Biochemist: The target is a bacterial PilZ domain-containing protein, with this sequence: MQVPSFIHHPTEVPVKMVVSENQFPLPCINEKSSTGVYIHTETRYIVNTCVEVEINVQTPAFFAKGYVCCSEPLKDGIGFETGVVFDCPDTAFAVRMIEQVCYIEQYRQQVSLTEGRELSIDLAAAEWITQHAANFPELNTI

The starting design is a 76-residue minibinder: NSNREIKIDPKEMKKNWKKLMKRLKKIIKKVKKGDVGDIDELIEELEKIIKEGIELNLFYVAAKAKKVQRELKALQ

The two are predicted to dock like this:
Amino acid sequence: MQVPSFIHHPTEVPVKMVVSENQFPLPCINEKSSTGVYIHTETRYIVNTCVEVEINVQTPAFFAKGYVCCSEPLKDGIGFETGVVFDCPDTAFAVRMIEQVCYIEQYRQQVSLTEGRELSIDLAAAEWITQHAANFPELNTI
Amino acid sequence: NSNREIKIDPKEMKKNWKKLMKRLKKIIKKVKKGDVGDIDELIEELEKIIKEGIELNLFYVAAKAKKVQRELKALQ
């Protein structure tokens, strides 16, 4: 199996995390070898904790179950950077797709805040695609 | 344009992703071989892939298609 890079979840799109009951510990997963997301959290999570993430960038909200692989204090901020791994292939694919939507929403919010332009999701996607096609071929994808 | 509602259905998205990627890979292969034929036809097909990708919430596929389209336009 190849070692994929984790996706950095944009902080503009809130994530809710719910801890599941502790289960039998799973093998430690190399964070670079799995599909996962880095999420900024207010609390530190214990490695191998089962969690369900909720991302409200669609209706109904997106839900996915995964495991905490790391949770470390942010170097220059308050809170933690928490890595969540998604092992189920269908879940991993869905997470990668929803995170692209989150990046489009991040762009839409940034344009609204800095330029006062209110973009539809389709127009924001078109602008985002134009910028990435020119400058950013290494966006982590499937 | 109004904001549309986004809904991720993993099975449907994976099916659509495979279809779009297959179409895009055929064009990329032609570009790598230098066997592009009618560049305008490829640019038009890439535009369709970009639009379908946006409609299907496959934004990275659309971005890859846009990059290839720009490369082809630079040849004209």

Where do they meet?

Structural biologist: Every structure and outcome here comes from a prediction, with no binding measured. The site is mostly helical. The binder's opening loop and first helix cover target Phe93, Ala94, Met97, Ile98 and Val101, with the loop also reaching Gln58, Ile121 and Asp122. Its second and third helices lie against target Gln100, Ile104 and the stretch from Asp122 to Ala133. Each variant is built on, and compared with, the best design so far, which I call the baseline.

Biochemist: What does Y60L do, in the third helix?

Structural biologist: It scores about level with the baseline, which stays. Binder Tyr60 rests against target Gln100 and Leu139, its backbone hydrogen-bonded to Gln100. Leucine keeps the packing without the bond, suggesting that neither ring nor bond is essential.

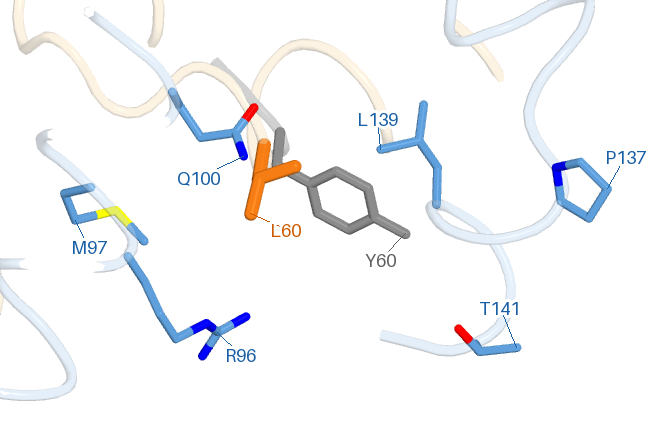
Y60L, with the old side chain gray, the new one orange, and target residues including Gln100 and Leu139 blue. In every panel, a dashed line is a polar contact in that particular model; the text goes by what most predictions agree on, which may be fewer bonds.

Biochemist: And L58N, in the loop before that helix?

Structural biologist: The predicted effect is negative. Binder Leu58 only grazes target Met97 and Gln100, and asparagine grazes just Gln100. Yet the binder shifts, and its Ile6 leaves target Val101 and Ile121, so this loop may help set the binder's placement.

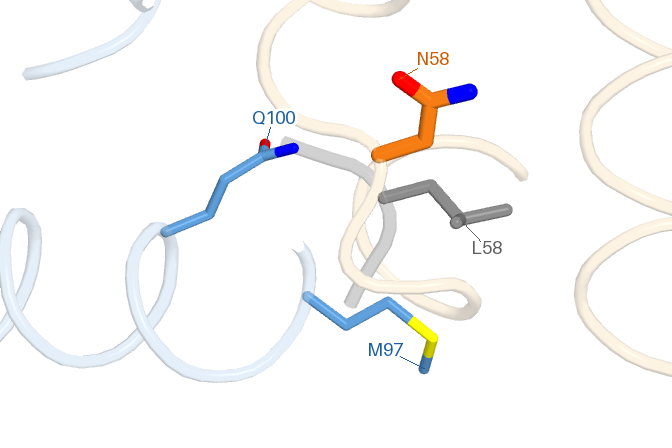
L58N beside target Met97 and Gln100.

Biochemist: How about I6F/Y60T?

Structural biologist: That variant underperforms in silico. Phenylalanine keeps binder Ile6's partners and adds target Gln58. Threonine gains a hydrogen bond to target Gln100 but gives up the tyrosine's packing, and contacts with target Asp122, Ile129 and Ala133 drop away elsewhere. Either swap could be responsible.

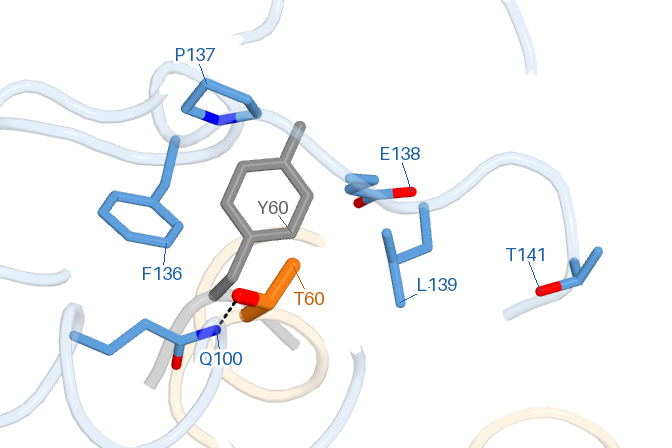
Y60T among target Gln100, Pro137 and Leu139.

Biochemist: What about I6Q alone, in the opening loop?

Structural biologist: It is far less likely to bind, by the model, and cannot be placed reliably on the target. Binder Ile6 lies against target Val101 and Ile121, nonpolar side chains that probably offer an amide nothing in return for shedding its water.

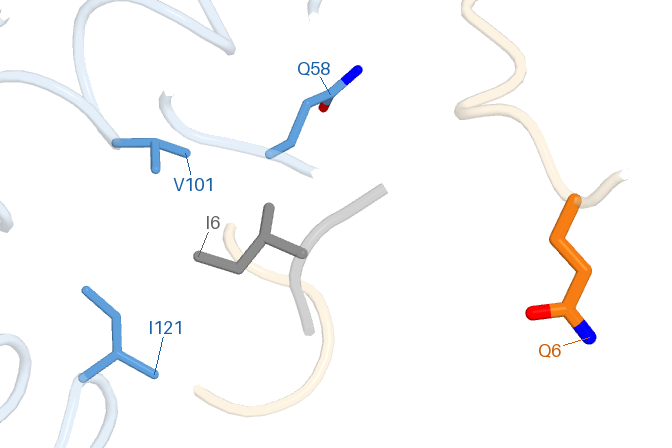
I6Q laid onto the earlier design's pose, near target Gln58, Val101 and Ile121.

Biochemist: In the same loop, what comes of N3D/I8L?

Structural biologist: This pair scores above the baseline and replaces it. Binder Asn3 has no stable partner, whereas aspartate forms a salt bridge with target Arg108, sits against Ser120 and Ile121, and hydrogen-bonds to the Ile121 backbone. Binder Leu8 keeps the isoleucine's contacts with target Gln58 and Ile98 and adds Met97 and Val101. Charge pairing and fuller hydrophobic packing may both help, but their shares can't be separated.

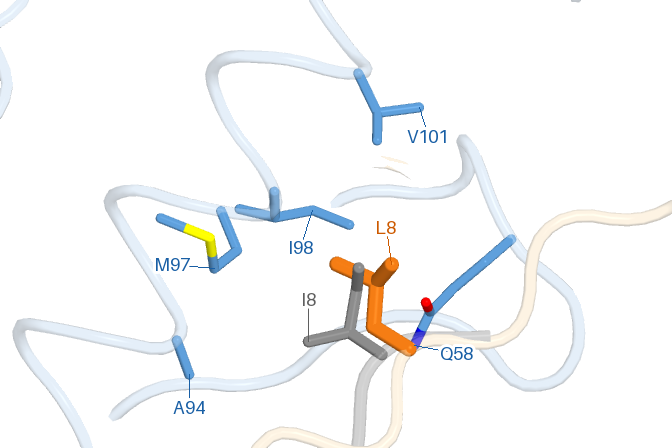
I8L with target Gln58, Met97, Ile98 and Val101.

Biochemist: What happens with F59L, at the start of the third helix?

Structural biologist: It is predicted to weaken binding greatly. Binder Phe59 spans target Gln100, Val101, Ile104 and Ala125. Leucine loses Val101 and Ala125, and binder Asp3 loses its salt bridge. The smaller side chain seems to underfill this largely hydrophobic space between target helices.

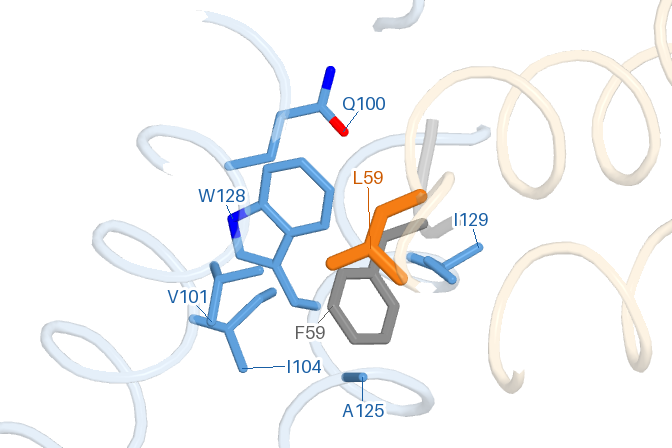
F59L amid target Gln100, Val101, Ile104 and Ala125.

Biochemist: And N1R/R70E, near opposite ends of the chain?

Structural biologist: The predicted effect is neutral, so neither swap is kept. Binder Asn1 brushes target Ser120, and binder Arg70 hydrogen-bonds to the backbone of target Thr130. Neither replacement finds a lasting partner, so these peripheral contacts look dispensable.

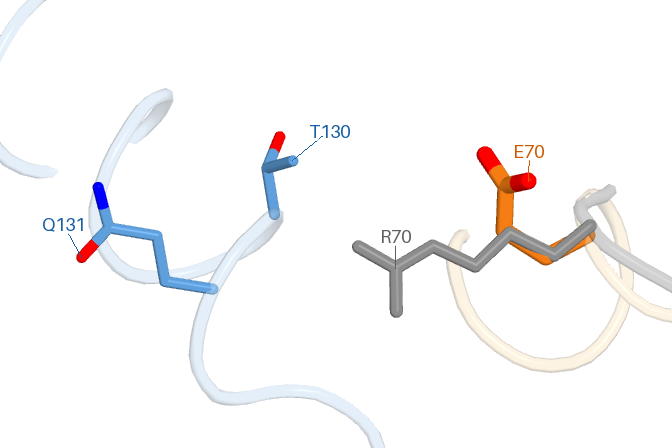
R70E near target Thr130 and Gln131.

Biochemist: How does L58Y fare?

Structural biologist: It scores far below the baseline. Tyrosine presses on target Met97, which leucine only skims, but the binder moves and its Asp3 parts from target Arg108 and Ser120. A bulky ring here may make its local contact at the expense of the overall fit.

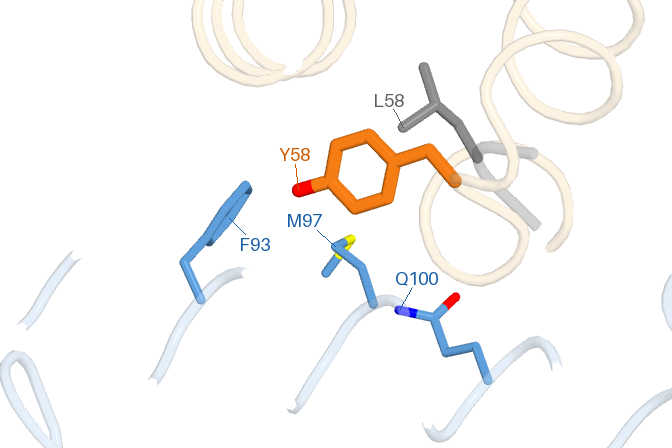
L58Y with target Phe93, Met97 and Gln100.

Biochemist: What about P10F, in the first helix?

Structural biologist: It is predicted to strengthen binding and joins the baseline. Binder Pro10 reaches only target Ala94, while phenylalanine also covers Phe62, Met97 and Ile98. Burying more of that hydrophobic patch is the likely benefit. The opening loop adjusts too: binder Ile6 leaves target Ile121 and makes a backbone-to-backbone hydrogen bond with target Thr59.

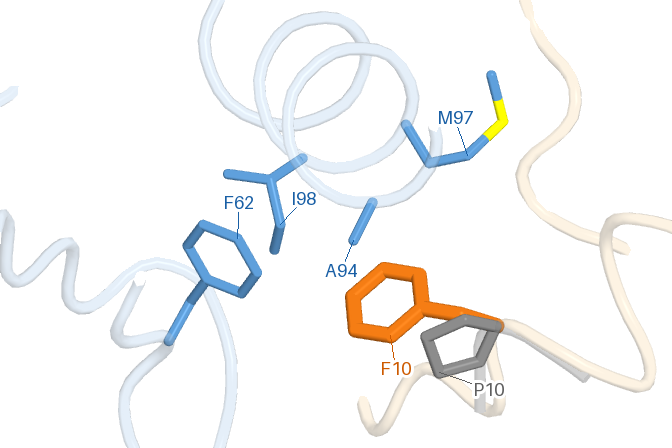
P10F with target Phe62, Ala94, Met97 and Ile98.

Biochemist: Further along that helix, what does M13Q/K14Y do?

Structural biologist: The predicted effect is positive, and both swaps carry forward. Binder Gln13 keeps the methionine's contact with target Phe93 but not Met97. Binder Tyr14 stays on target Phe93 while giving up the lysine's salt bridge to target Asp90, and binder Ile6 regains target Ile121. Aromatic packing might contribute, but the contacts don't clearly explain the gain.

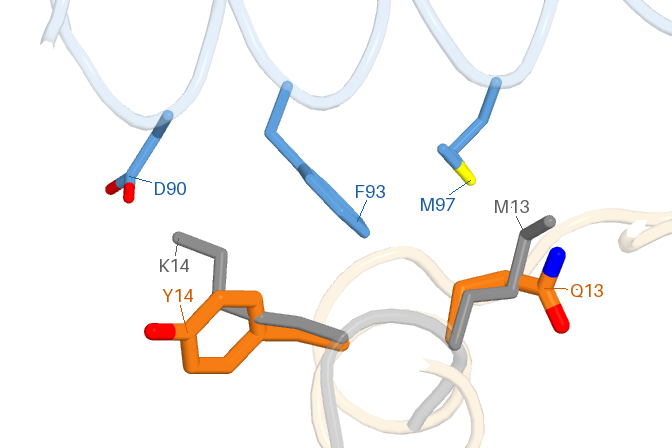
M13Q/K14Y beside target Asp90, Phe93 and Met97.

Biochemist: And L58Q?

Structural biologist: It performs about the same in silico and isn't adopted. Like leucine, glutamine just skims target Met97 and Gln100. Given the asparagine and tyrosine variants, length and shape appear to matter more here than hydrophobicity.

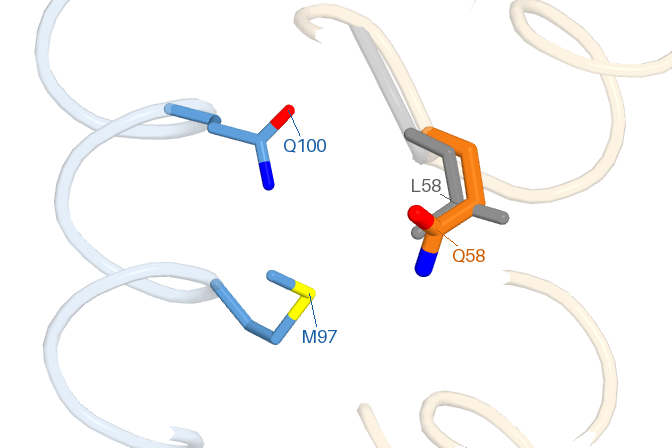
L58Q next to target Met97 and Gln100.

Biochemist: What is the outcome for R4K/L58H?

Structural biologist: By the model, it is much less likely to bind. Lysine preserves binder Arg4's packing on target Ile121 and Asp122, and the salt bridge to Asp122. Histidine settles against target Met97, while binder Asp3 and Ile6 lose target Ile121. The resemblance to L58Y points to the ring, though this pair doesn't isolate it.

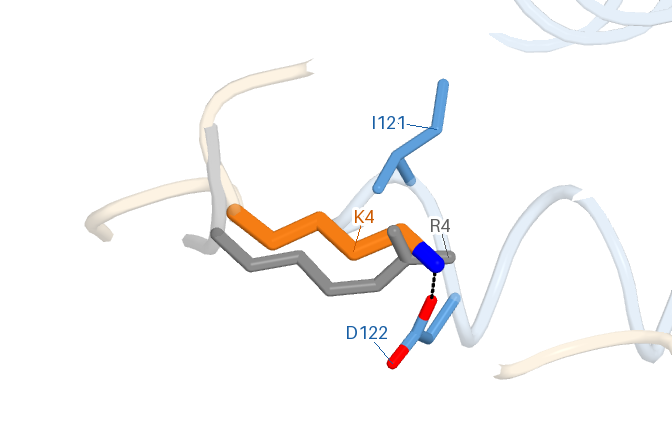
R4K beside target Ile121 and Asp122.

Biochemist: How about A62V/K67V, in the third helix?

Structural biologist: It underperforms badly in silico, with no dependable bound arrangement. In the baseline, binder Ala62 meets target Ile129 and binder Lys67 meets target Ala133. Valine could crowd the first contact, and its branching suits helices poorly, but both ideas are conjecture.

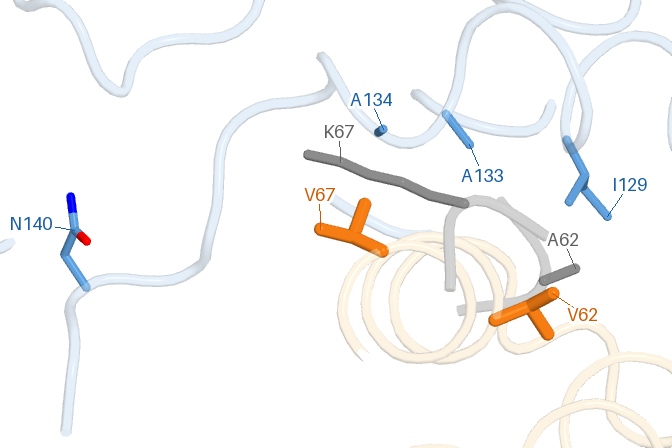
A62V/K67V with target Ile129, Ala133 and Ala134.

Biochemist: And L8V/K67M?

Structural biologist: That scores below the baseline. Binder Leu8 reaches target Met97 and Ile98 and hydrogen-bonds through its backbone to target Gln58, whereas the shorter valine merely brushes Gln58. Methionine trades the lysine's contact with target Ala133 for Ala134. Lost hydrophobic packing is a plausible cause, though either swap may contribute.

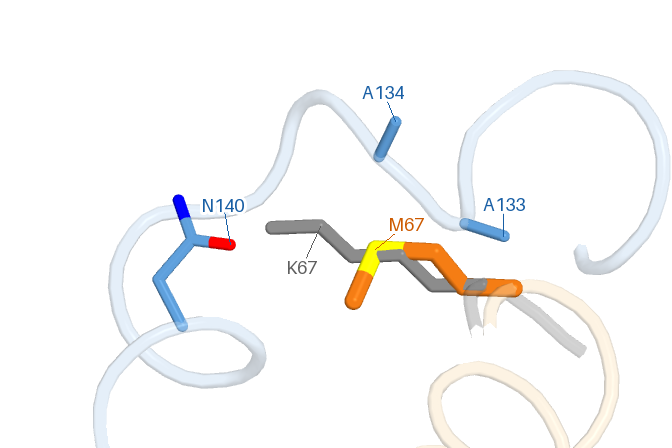
K67M near target Ala133, Ala134 and Asn140.

Biochemist: What does I54V do, in the second helix?

Structural biologist: The predicted effect is strongly negative. Binder Ile54 fits against target Asp122, Ala125, Ala126 and Ile129. Valine, just one carbon smaller, scarcely reaches Ile129, and binder Asp3 slips off target Ser120 and Ile121. The small alanines probably leave a recess that needs isoleucine's reach.

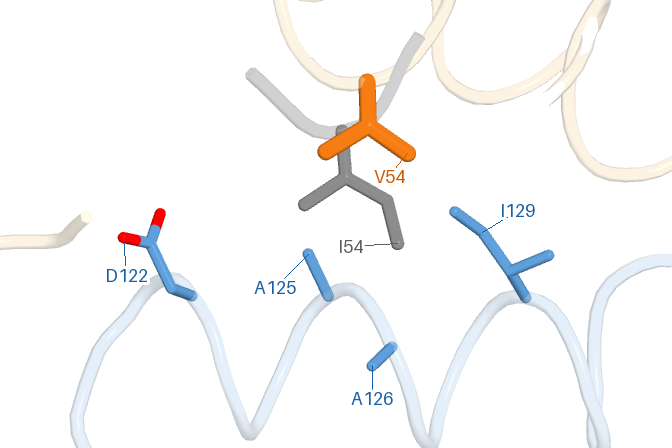
I54V with target Asp122, Ala125, Ala126 and Ile129.

Biochemist: What about F10H/I54T?

Structural biologist: It is predicted to weaken binding sharply, and the binder changes position. Of their predecessors' partners, histidine retains only target Ala94 and threonine only target Ile129. Both are smaller and more polar, which likely suits these largely nonpolar surfaces poorly, though the loss can't be apportioned.

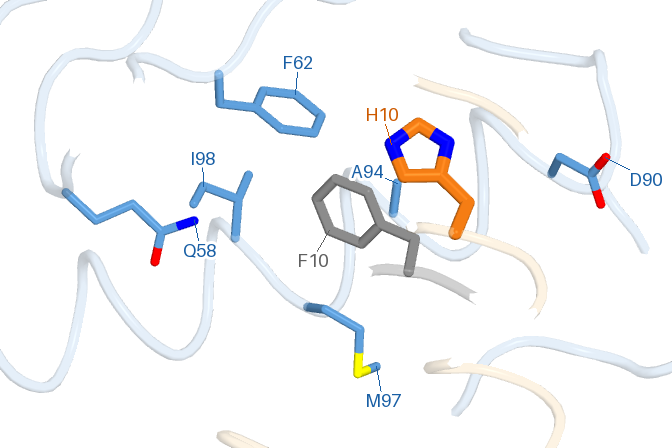
F10H among target Phe62, Ala94, Met97 and Ile98.

Biochemist: And F59V?

Structural biologist: This scores far below the baseline, and the prediction settles on no trustworthy placement. As with leucine, a smaller side chain presumably cannot span target Val101, Ile104 and Ala125 as the phenyl ring does.

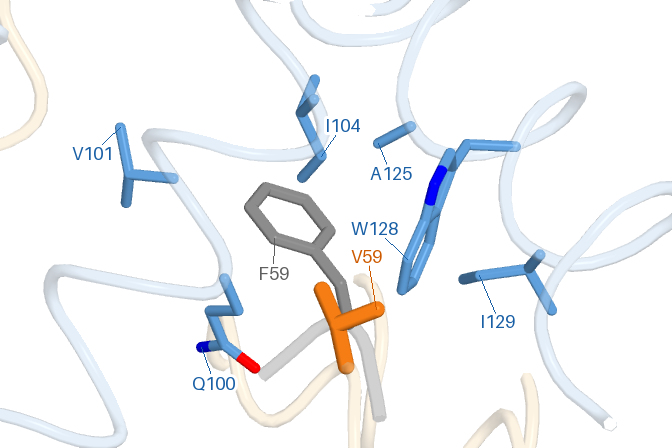
F59V with target Val101, Ile104, Ala125 and Trp128.

Biochemist: How does K66L do, further along the third helix?

Structural biologist: It underperforms by a wide margin in silico. Leucine touches target Ile129 and Ala133 just as lysine does, although neighbouring binder Lys67 loses target Ala133. So small a change in contacts doesn't explain so large a drop.

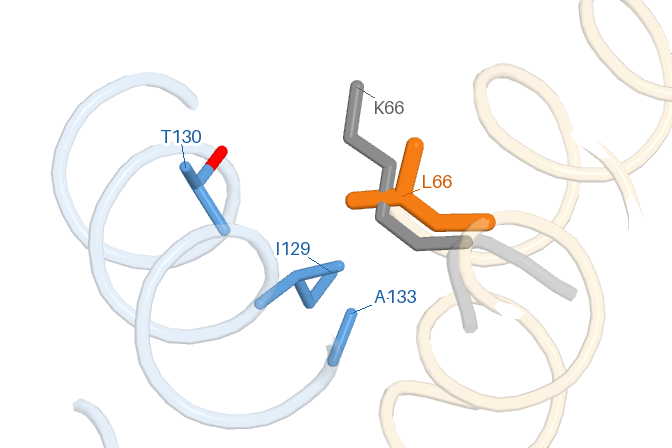
K66L beside target Ile129, Thr130 and Ala133.

Biochemist: What comes of R4K/A62V?

Structural biologist: It is less likely to bind, by the model. Here lysine loses the arginine's salt bridge to target Asp122 and only grazes Ile121. Valine, like alanine, meets target Ile129, but the binder shifts and its Asp3 separates from target Arg108. Both variants containing A62V fare poorly, which fits crowding without proving it.

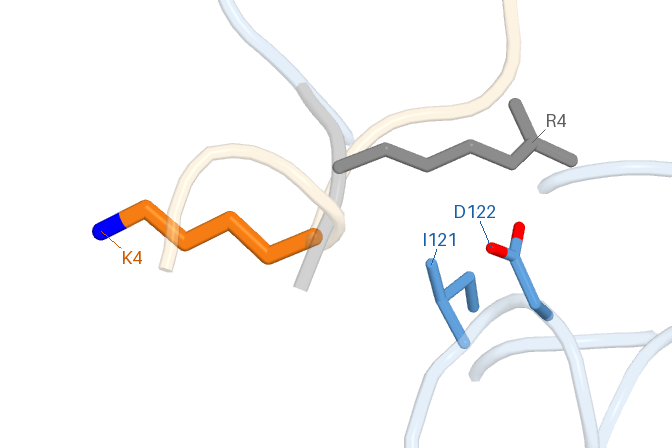
R4K near target Ile121 and Asp122.

Biochemist: Which design is best overall?

Structural biologist: The one carrying N3D/I8L/P10F/M13Q/K14Y, which scores far above the start and has a confidently predicted interface: NSDREIKLDFKEQYKNWKKLMKRLKKIIKKVKKGDVGDIDELIEELEKIIKEGIELNLFYVAAKAKKVQRELKALQ

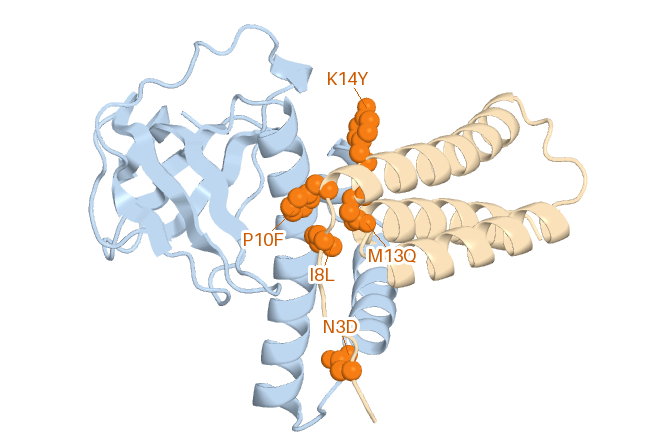
The whole final complex, with the target pale blue, the binder pale orange, and side chains that differ from the start as orange spheres.

Biochemist: So what does this target want from a binder?

Structural biologist: The predictions favor hydrophobic side chains large enough to fill its nonpolar patches: binder Phe10 over target Phe62, Ala94, Met97 and Ile98, binder Phe59 among target Val101, Ile104 and Ala125, and binder Ile54 against target Ala125, Ala126 and Ile129. In the binder's opening loop they favor nonpolar Ile6 and Leu8, with Asp3 and Arg4 pairing with the opposite charges of target Arg108 and Asp122. Binder Gln13 and Tyr14 are favored as a pair beside target Phe93.

They argue against shrinking binder positions 54 or 59, a polar side chain at 6, and rings or asparagine at 58. Binder Lys66 is best kept, and probably the small Ala62, while positions 1 and 70 look more forgiving and 60 accepts leucine. Many unfavorable variants also pull the opening loop away from target Arg108 or Ile121, so the predictions favor side chains that fit locally while leaving that loop seated.